Our target is the receiver domain of a Bacillota protein annotated as a cyclic-phosphate processing Receiver domain-containing protein. The binding site spans a strand edge and the neighbouring helices and loops, and our binder is a 78-residue minibinder.

Here is the target: MKIWLDDIRPAPEGYVWCKSVNIAKRTIESAEEPIVLIDCDHDLGDYAYDGGDGIKLLDWLVENERFYPIRLHTMNPVGRENMLRMIRRYW

And here is the starting design: SSMLRPRFRREGDRYVISMSADIPLEELDEFVLFLIERMEVAAFKRKGSLFELYVVKTASMEELKRAAEEFIREYEAR

In silico complex, binder last:
Amino acid sequence: MKIWLDDIRPAPEGYVWCKSVNIAKRTIESAEEPIVLIDCDHDLGDYAYDGGDGIKLLDWLVENERFYPIRLHTMNPVGRENMLRMIRRYW
Amino acid sequence: SSMLRPRFRREGDRYVISMSADIPLEELDEFVLFLIERMEVAAFKRKGSLFELYVVKTASMEELKRAAEEFIREYEAR
């Protein structure tokens, strides 16, 4: 299973599209196949009320000791750097 | 008018809503926001010409169908 976290841009073919962090958490918890990639935006617009910005998914993954391969597609340079710092620290 | 036109199935402990992938993304967005307030939405998959939305926990098939009907009615009343 490959996960695409993005509120606006549709998932590429072969990805599961999650529009919010809480949706991504539930998708991970209910997954019936191995998670091989999570590809994240940072800014989730109106969906940020449902679990926060994309970095909150990384917080939850660390807290739950779930270290899947992470990719970032965010164009927010501050958000990207903060998420990369977490990945370098804990992955 | 709504382009949602949902179809429903049960898949294990979750429900699946199928809809045309040609649905305007604005309408899809409003539908997902509508459902999040009412039930636990898990994810989308694109499957050829369809989007498949997964709903977990708390929804019965009847509750899910009523929510979709309510959404369509409100969307078309605009």
């Amino acid at each position: 299973m490959k996960i695409w976290l993005d509120d606006i841009r549709p998932a590429p073919e072969g990805y599961v599209w999650c529009k919010s962090v809480n949706i991504a958490k539930r998708t991970i918890e209910s997954a019936e196949e191995p998670i091989v990639l999570i590809d994240c935006d940072h800014d989730l617009g109106d969906y940020a009320y449902d679990g926060g910005d994309g970095i909150k998914l990384l917080d939850w993954l660390v807290e739950n000791e779930r270290f899947y391969p992470i990719r970032l597609h965010t164009m927010n340079p501050v958000g990207r750097e903060n998420m990369l710092r977490m990945i370098r620290r804990y992955w | 008018s709504s382009m949602l036109r949902p179809r429903f199935r049960r898949e294990g402990d979750r429900y699946v809503i199928s809809m045309s992938a040609d649905i305007p993304l604005e309408e899809l967005d409003e539908f997902v926001l509508f459902l999040i307030e009412r039930m636990e939405v898990a994810a989308f998959k694109r499957k050829g010409s369809l989007f498949e939305l997964y709903v977990v926990k708390t929804a019965s098939m009847e509750e899910l169908k009523r929510a979709a009907e309510e959404f369509i009615r409100e969307y078309e009343a605009r």

The binder's first helix lies against target residues Lys19, Ile23 and Tyr47, while its third strand pairs with the backbone of target Trp17. In each round we edit the current lead, the best design so far, and compare the variant with it. Every structure and every change in binding comes from computation, with nothing measured.

## Round 1: Position 46

We begin with lysine in place of Arg46, a residue on the binder's third strand that only grazes target Glu13.

Computed binding is essentially unchanged, and we keep the starting design. The lysine finds no lasting partner, so exchanging positive residues at this fringe probably matters little.

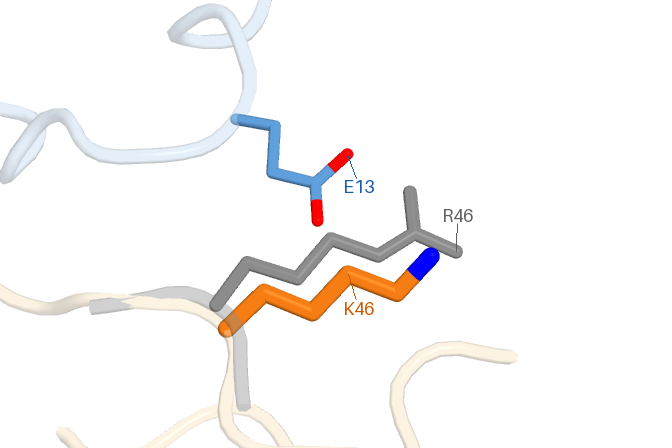
Lysine in place of Arg46 near target Glu13, with the old side chain gray, the new one orange and the target's residues blue. In every panel, a dashed line is a polar contact in that particular model; the discussion ignores those that don't recur across predictions.

## Round 2: Positions 28 and 40

Next come arginine in place of Leu28, in the first helix, and tryptophan in place of Glu40, in a loop. The leucine rests against target Trp17, and the glutamate against target Arg26.

Predicted affinity is lower, so neither is kept. The variant cannot be placed reliably on the target. A charge at a hydrophobic contact could hurt, as could a bulky ring beside Arg26, but we cannot separate the two.

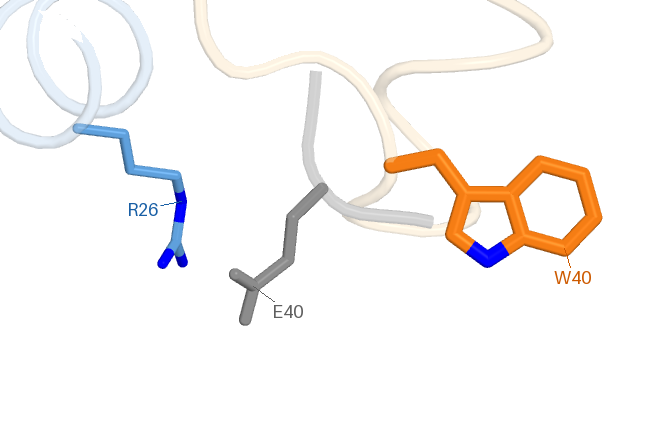
Tryptophan in place of Glu40 near target Arg26, with the variant laid onto the earlier design's pose.

## Round 3: Position 36

Now consider valine in place of Ile36, which reaches from the first helix to target Ile23 and Tyr47.

Computed binding goes down, and isoleucine stays. The binding geometry becomes uncertain, but valine is a carbon smaller and may fill the space between those target residues less well.

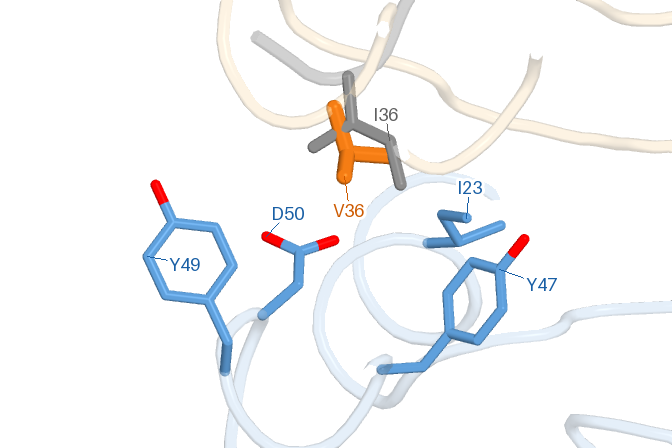
Valine in place of Ile36, with target Ile23, Tyr47, Tyr49 and Asp50.

## Round 4: Positions 13 and 43

This round combines lysine in place of Asp13 with methionine in place of Ala43. The aspartate sits in a binder loop near the similarly charged target Glu32, and the alanine, on the third strand, touches target Thr27.

Predicted affinity is much higher, and this variant becomes the current lead. The backbone of binder Lys13 hydrogen-bonds to Glu32. The methionine reaches target Met1, Val16 and Thr27, and its backbone hydrogen-bonds to that threonine. Binder Val41 also meets target Ile23, while the first helix gives up some packing against target Pro10, Trp17 and Lys19. Relief of charge repulsion and broader packing are both plausible causes, and this round cannot tell them apart.

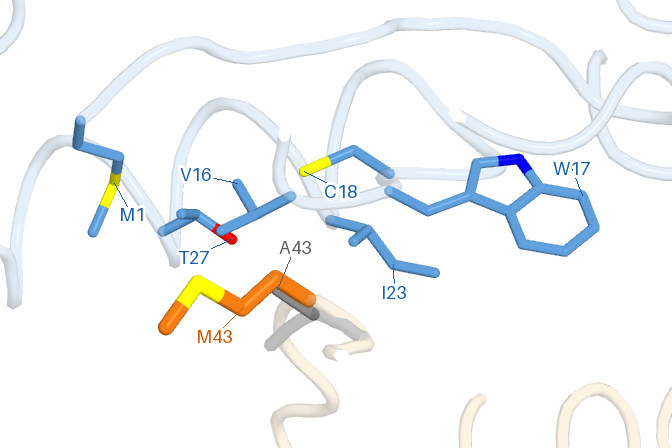
Methionine in place of Ala43, with target residues including Met1, Val16 and Thr27.

## Round 5: Position 37

Here we have proline in place of Glu37, late in the first helix, where the glutamate just brushes target Tyr49.

Computed binding goes up, and we carry the proline forward. It has no consistent contact with the target, so contacts do not explain the gain. Proline restricts the backbone, and it might help shape the passage from helix to loop.

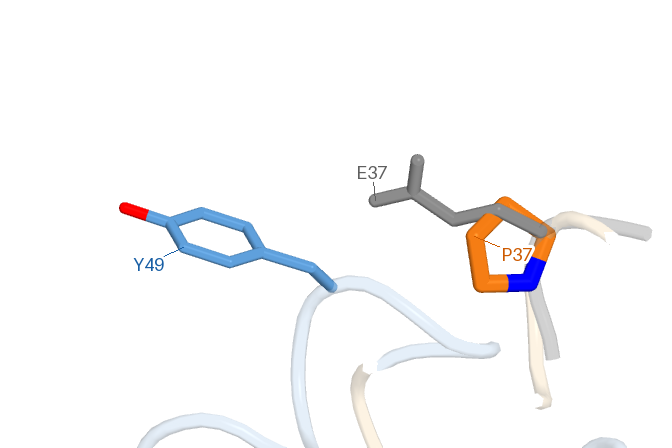
Proline in place of Glu37, near target Tyr49.

## Round 6: Position 33

In the same helix, take glutamate in place of Leu33, which leans on target Tyr47.

The result is lower predicted affinity, and we keep leucine. The glutamate still touches Tyr47 but sits close to target Asp46, and binder Phe51 loses contact with target Trp17. Repulsion between the two acidic side chains is a likely contributor.

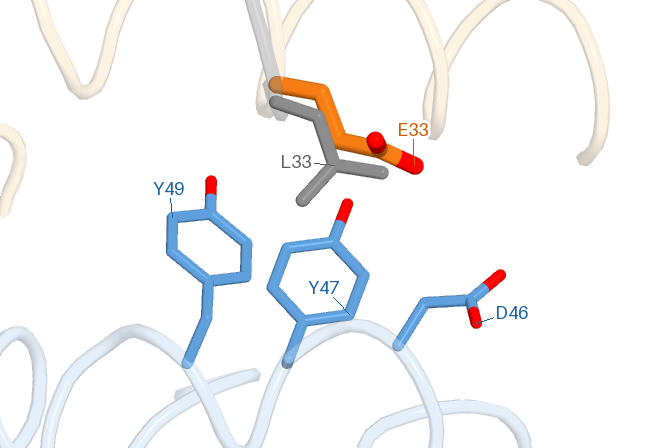
Glutamate in place of Leu33, with target Asp46, Tyr47 and Tyr49.

## Round 7: Position 44

On the third strand, we put isoleucine in place of Phe44. The phenylalanine lies against target Trp17 and Lys19, and its backbone hydrogen-bonds to that of Trp17.

Computed binding goes up sharply, so isoleucine joins the current lead. It keeps both the backbone bond and the packing with Trp17 but no longer touches Lys19, and binder Arg14 lets go of target Ser30. Those losses do not explain the gain. Perhaps isoleucine, branched at its beta carbon and well suited to strands, supports the pairing better than a large ring does.

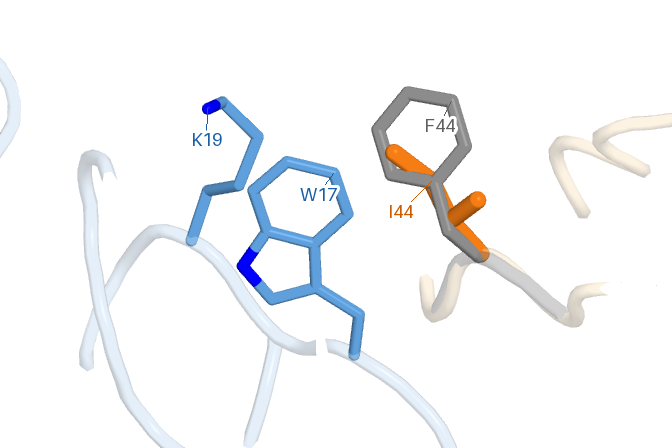
Isoleucine in place of Phe44, beside target Trp17 and Lys19.

## Round 8: Position 36

We return to the first helix with tyrosine in place of Ile36. In the current lead, this isoleucine contacts target Ile23, Tyr47 and Asp50.

Predicted affinity is far lower, and the replacement is dropped. Tyrosine touches target Tyr47, Tyr49 and Asp50, even hydrogen-bonding to the aspartate, but it misses Ile23. Binder Val41 loses Ile23 too, and binder Met43 loses its contact with target Met1 and its bond to Thr27. The ring seems to unsettle more than a new hydrogen bond can repay.

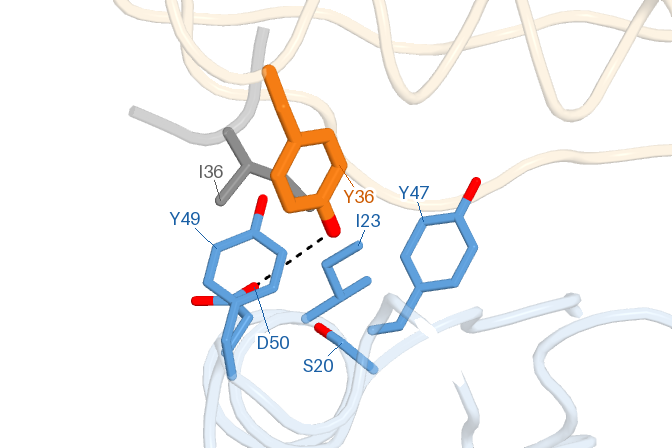
Tyrosine in place of Ile36, with target residues including Ile23, Tyr47, Tyr49 and Asp50.

## Round 9: Positions 40 and 56

This pair is aspartate in place of Glu40 and leucine in place of Val56. The loop glutamate lies against target Arg26, while the valine, on the fourth strand, skims target Arg26 and Ser30.

Computed binding holds level, and the current lead stands. Both new side chains contact Arg26. Aspartate preserves the negative charge beside that arginine, which may be why it is tolerated.

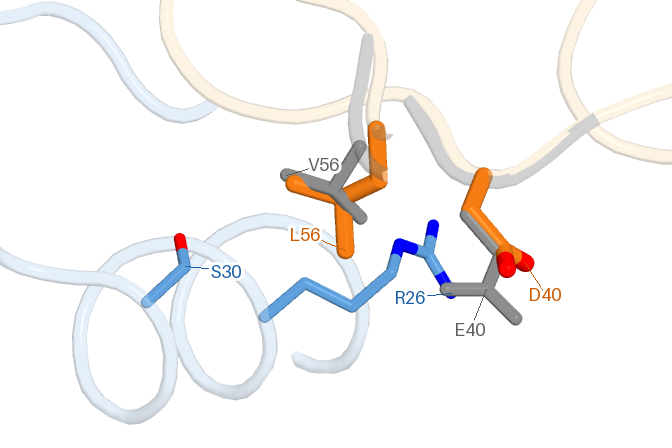
Aspartate in place of Glu40 and leucine in place of Val56, with target Arg26 and Ser30.

## Round 10: Position 56

Now we take leucine in place of Val56 alone, again starting from glancing contacts with target Arg26 and Ser30.

Predicted affinity is about the same, so valine remains. Leucine settles against Arg26, and binder Arg14 hydrogen-bonds to the backbone of Ser30, with no evident benefit. This suggests that both replacements in the previous round are roughly neutral.

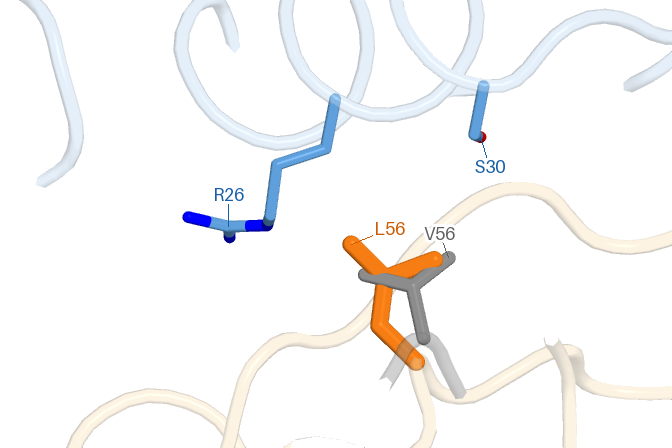
Leucine in place of Val56, near target Arg26 and Ser30.

## Round 11: Position 44

What about valine in place of Ile44? This strand isoleucine meets target Trp17 through both packing and a backbone hydrogen bond.

Computed binding goes down, and we retain isoleucine. Valine keeps both interactions, and binder Lys13 and Arg14 even gain hydrogen bonds to the target. Since valine also favors strands, that preference cannot be the whole story. Size probably matters too, with isoleucine fitting better than either the smaller valine or the larger phenylalanine.

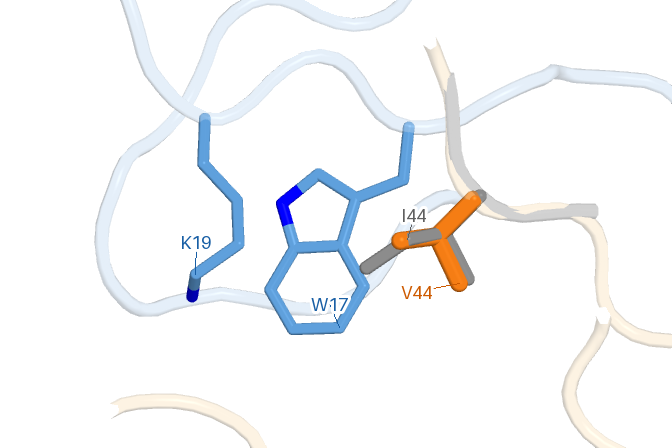
Valine in place of Ile44, beside target Trp17 and Lys19.

## Round 12: Positions 32 and 44

Next we combine aspartate in place of Val32 with lysine in place of Ile44. The valine, in the first helix, touches target Lys19 and Tyr47, and the isoleucine pairs with target Trp17.

Predicted affinity comes out much lower, and we keep neither. No dependable bound arrangement emerges. Both replacements put charge at hydrophobic contacts, where shedding water is probably costly, though either could account for most of the loss.

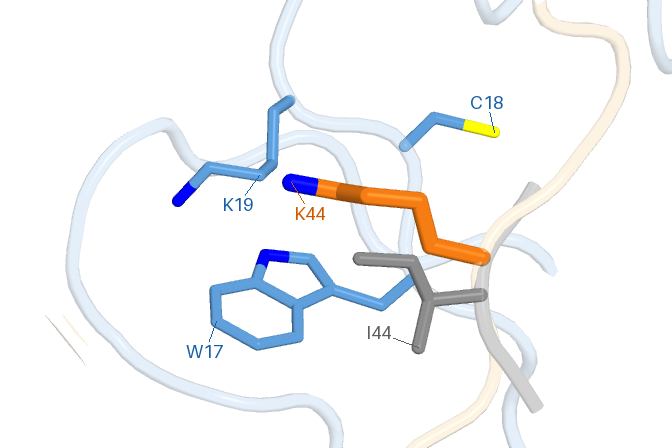
Lysine in place of Ile44 near target Trp17, Cys18 and Lys19, with the variant laid onto the earlier design's pose.

## Round 13: Position 14

We move to the second strand for leucine in place of Arg14. The arginine lies against target Glu32 and forms a salt bridge with it.

Computed binding hardly moves, and arginine stays. The salt bridge is gone, and leucine makes only faint contact with target Ser30. Apparently that bridge contributes little, as often happens when water competes for the charges.

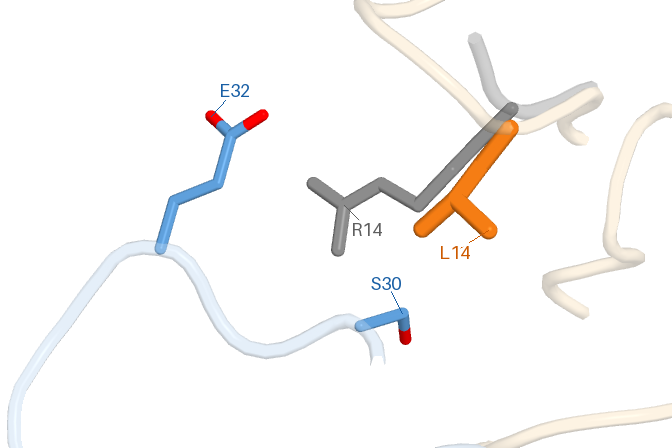
Leucine in place of Arg14, with target Ser30 and Glu32.

## Round 14: Position 43

Now comes glycine in place of Met43, the third-strand residue that spans target Met1, Val16 and Thr27.

There is no clear change in predicted affinity, and the current lead keeps methionine. Glycine preserves the backbone hydrogen bond to Thr27, although the side-chain packing disappears and binder Lys45 loses Val16. Methionine's packing therefore looks dispensable. That hints at a role for binder Lys13 or the backbone bond in round 4, without isolating either.

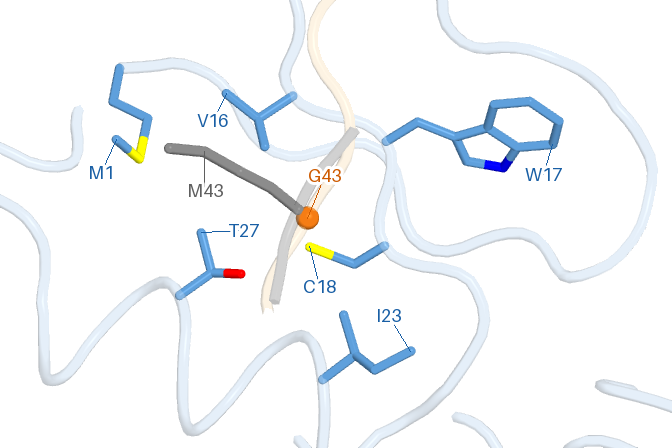
Glycine in place of Met43, with target residues including Met1, Val16 and Thr27.

## Round 15: Position 43

At the same spot we try isoleucine in place of Met43, whose partners are again target Met1, Val16 and Thr27.

Computed binding goes down steeply, and we set the variant aside. Its placement is too uncertain for us to read contacts. Alanine, methionine and glycine are all accommodated here and none is beta-branched, so isoleucine may crowd the target close to the backbone.

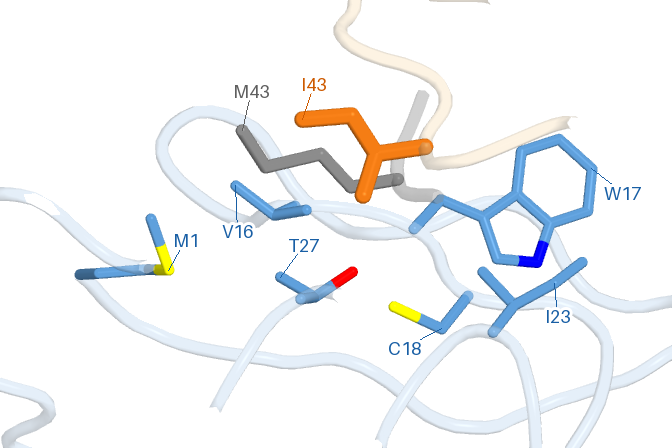
Isoleucine in place of Met43, with target residues including Val16, Ile23 and Thr27.

## Round 16: Positions 25 and 33

The first helix now receives isoleucine in place of Leu25 and isoleucine in place of Leu33. These leucines touch target Pro10 and Tyr47, respectively.

The pair gives lower predicted affinity, so both leucines stay. Binder Ile25 has no stable contact, while Ile33 still meets Tyr47 and binder Arg14 regains target Ser30. The lost Pro10 contact or isoleucine's weaker helix preference could be responsible, and we cannot single out either position.

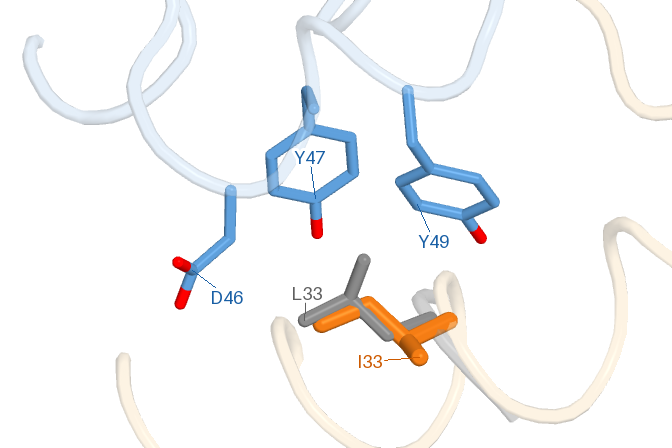
Isoleucine in place of Leu33, with target Asp46, Tyr47 and Tyr49.

## Round 17: Position 32

Consider alanine in place of Val32, the first-helix residue that sits against target Lys19 and Tyr47.

Computed binding goes down by a wide margin, and valine is retained. Alanine still touches both residues, and binder Arg14 picks up target Ser30, so the contacts alone do not explain the drop. The smaller side chain probably leaves the interface less tightly filled.

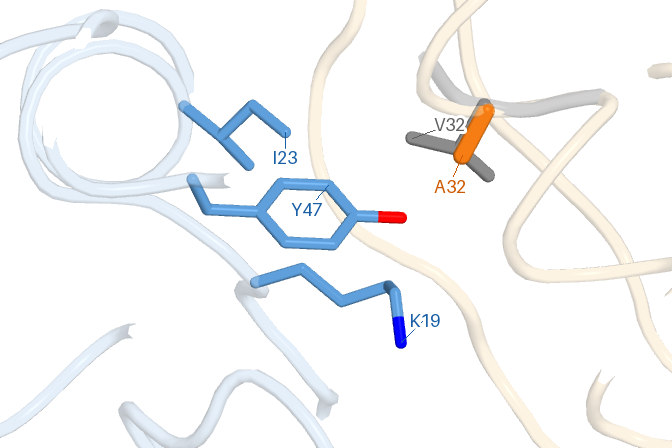
Alanine in place of Val32, with target Lys19, Ile23 and Tyr47.

## The overall best and what the predictions favor

Our best design is the one from round 7: SSMLRPRFRREGKRYVISMSADIPLEELDEFVLFLIPRMEVAMIKRKGSLFELYVVKTASMEELKRAAEEFIREYEAR

It carries lysine in place of Asp13, proline in place of Glu37, methionine in place of Ala43 and isoleucine in place of Phe44. Its predicted affinity is much higher than the starting design's, and its interface is modelled with confidence.

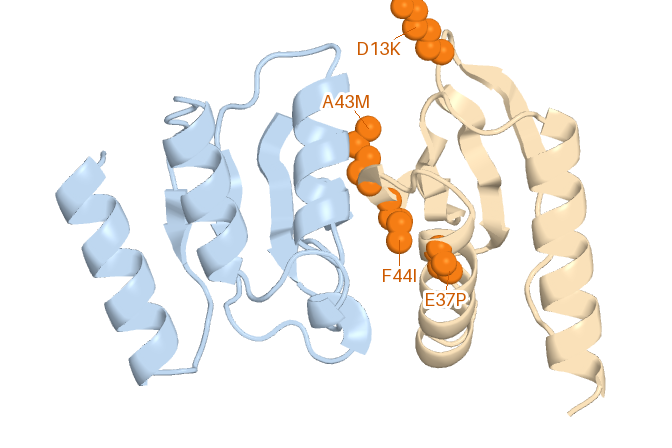
The whole final complex, with the target pale blue, the binder pale orange and the side chains that differ from the start as orange spheres.

So what does this target want? The predictions favor closely fitted hydrophobic side chains on a helix and a strand. On the binder's helix, that means valine at 32, leucine at 33 and isoleucine at 36, gathered around target Tyr47. Binder Asp29 adds a salt bridge to target Lys19, though its importance is untested. On the strand, they favor backbone pairing with target Trp17, isoleucine at 44, and a residue without beta branching at 43.

Around that core, proline is preferred to glutamate at binder position 37, and lysine at 13 may help near target Glu32. Positions 14, 46 and 56 tolerate the replacements tried, and 40 appears to accept either acidic residue.

The predictions argue against shrinking binder positions 32, 36 or 44, placing an aromatic ring at 36 or 44, or using isoleucine at 43. They also favor keeping charge out of the hydrophobic contacts, including a negative charge at 33 beside target Asp46.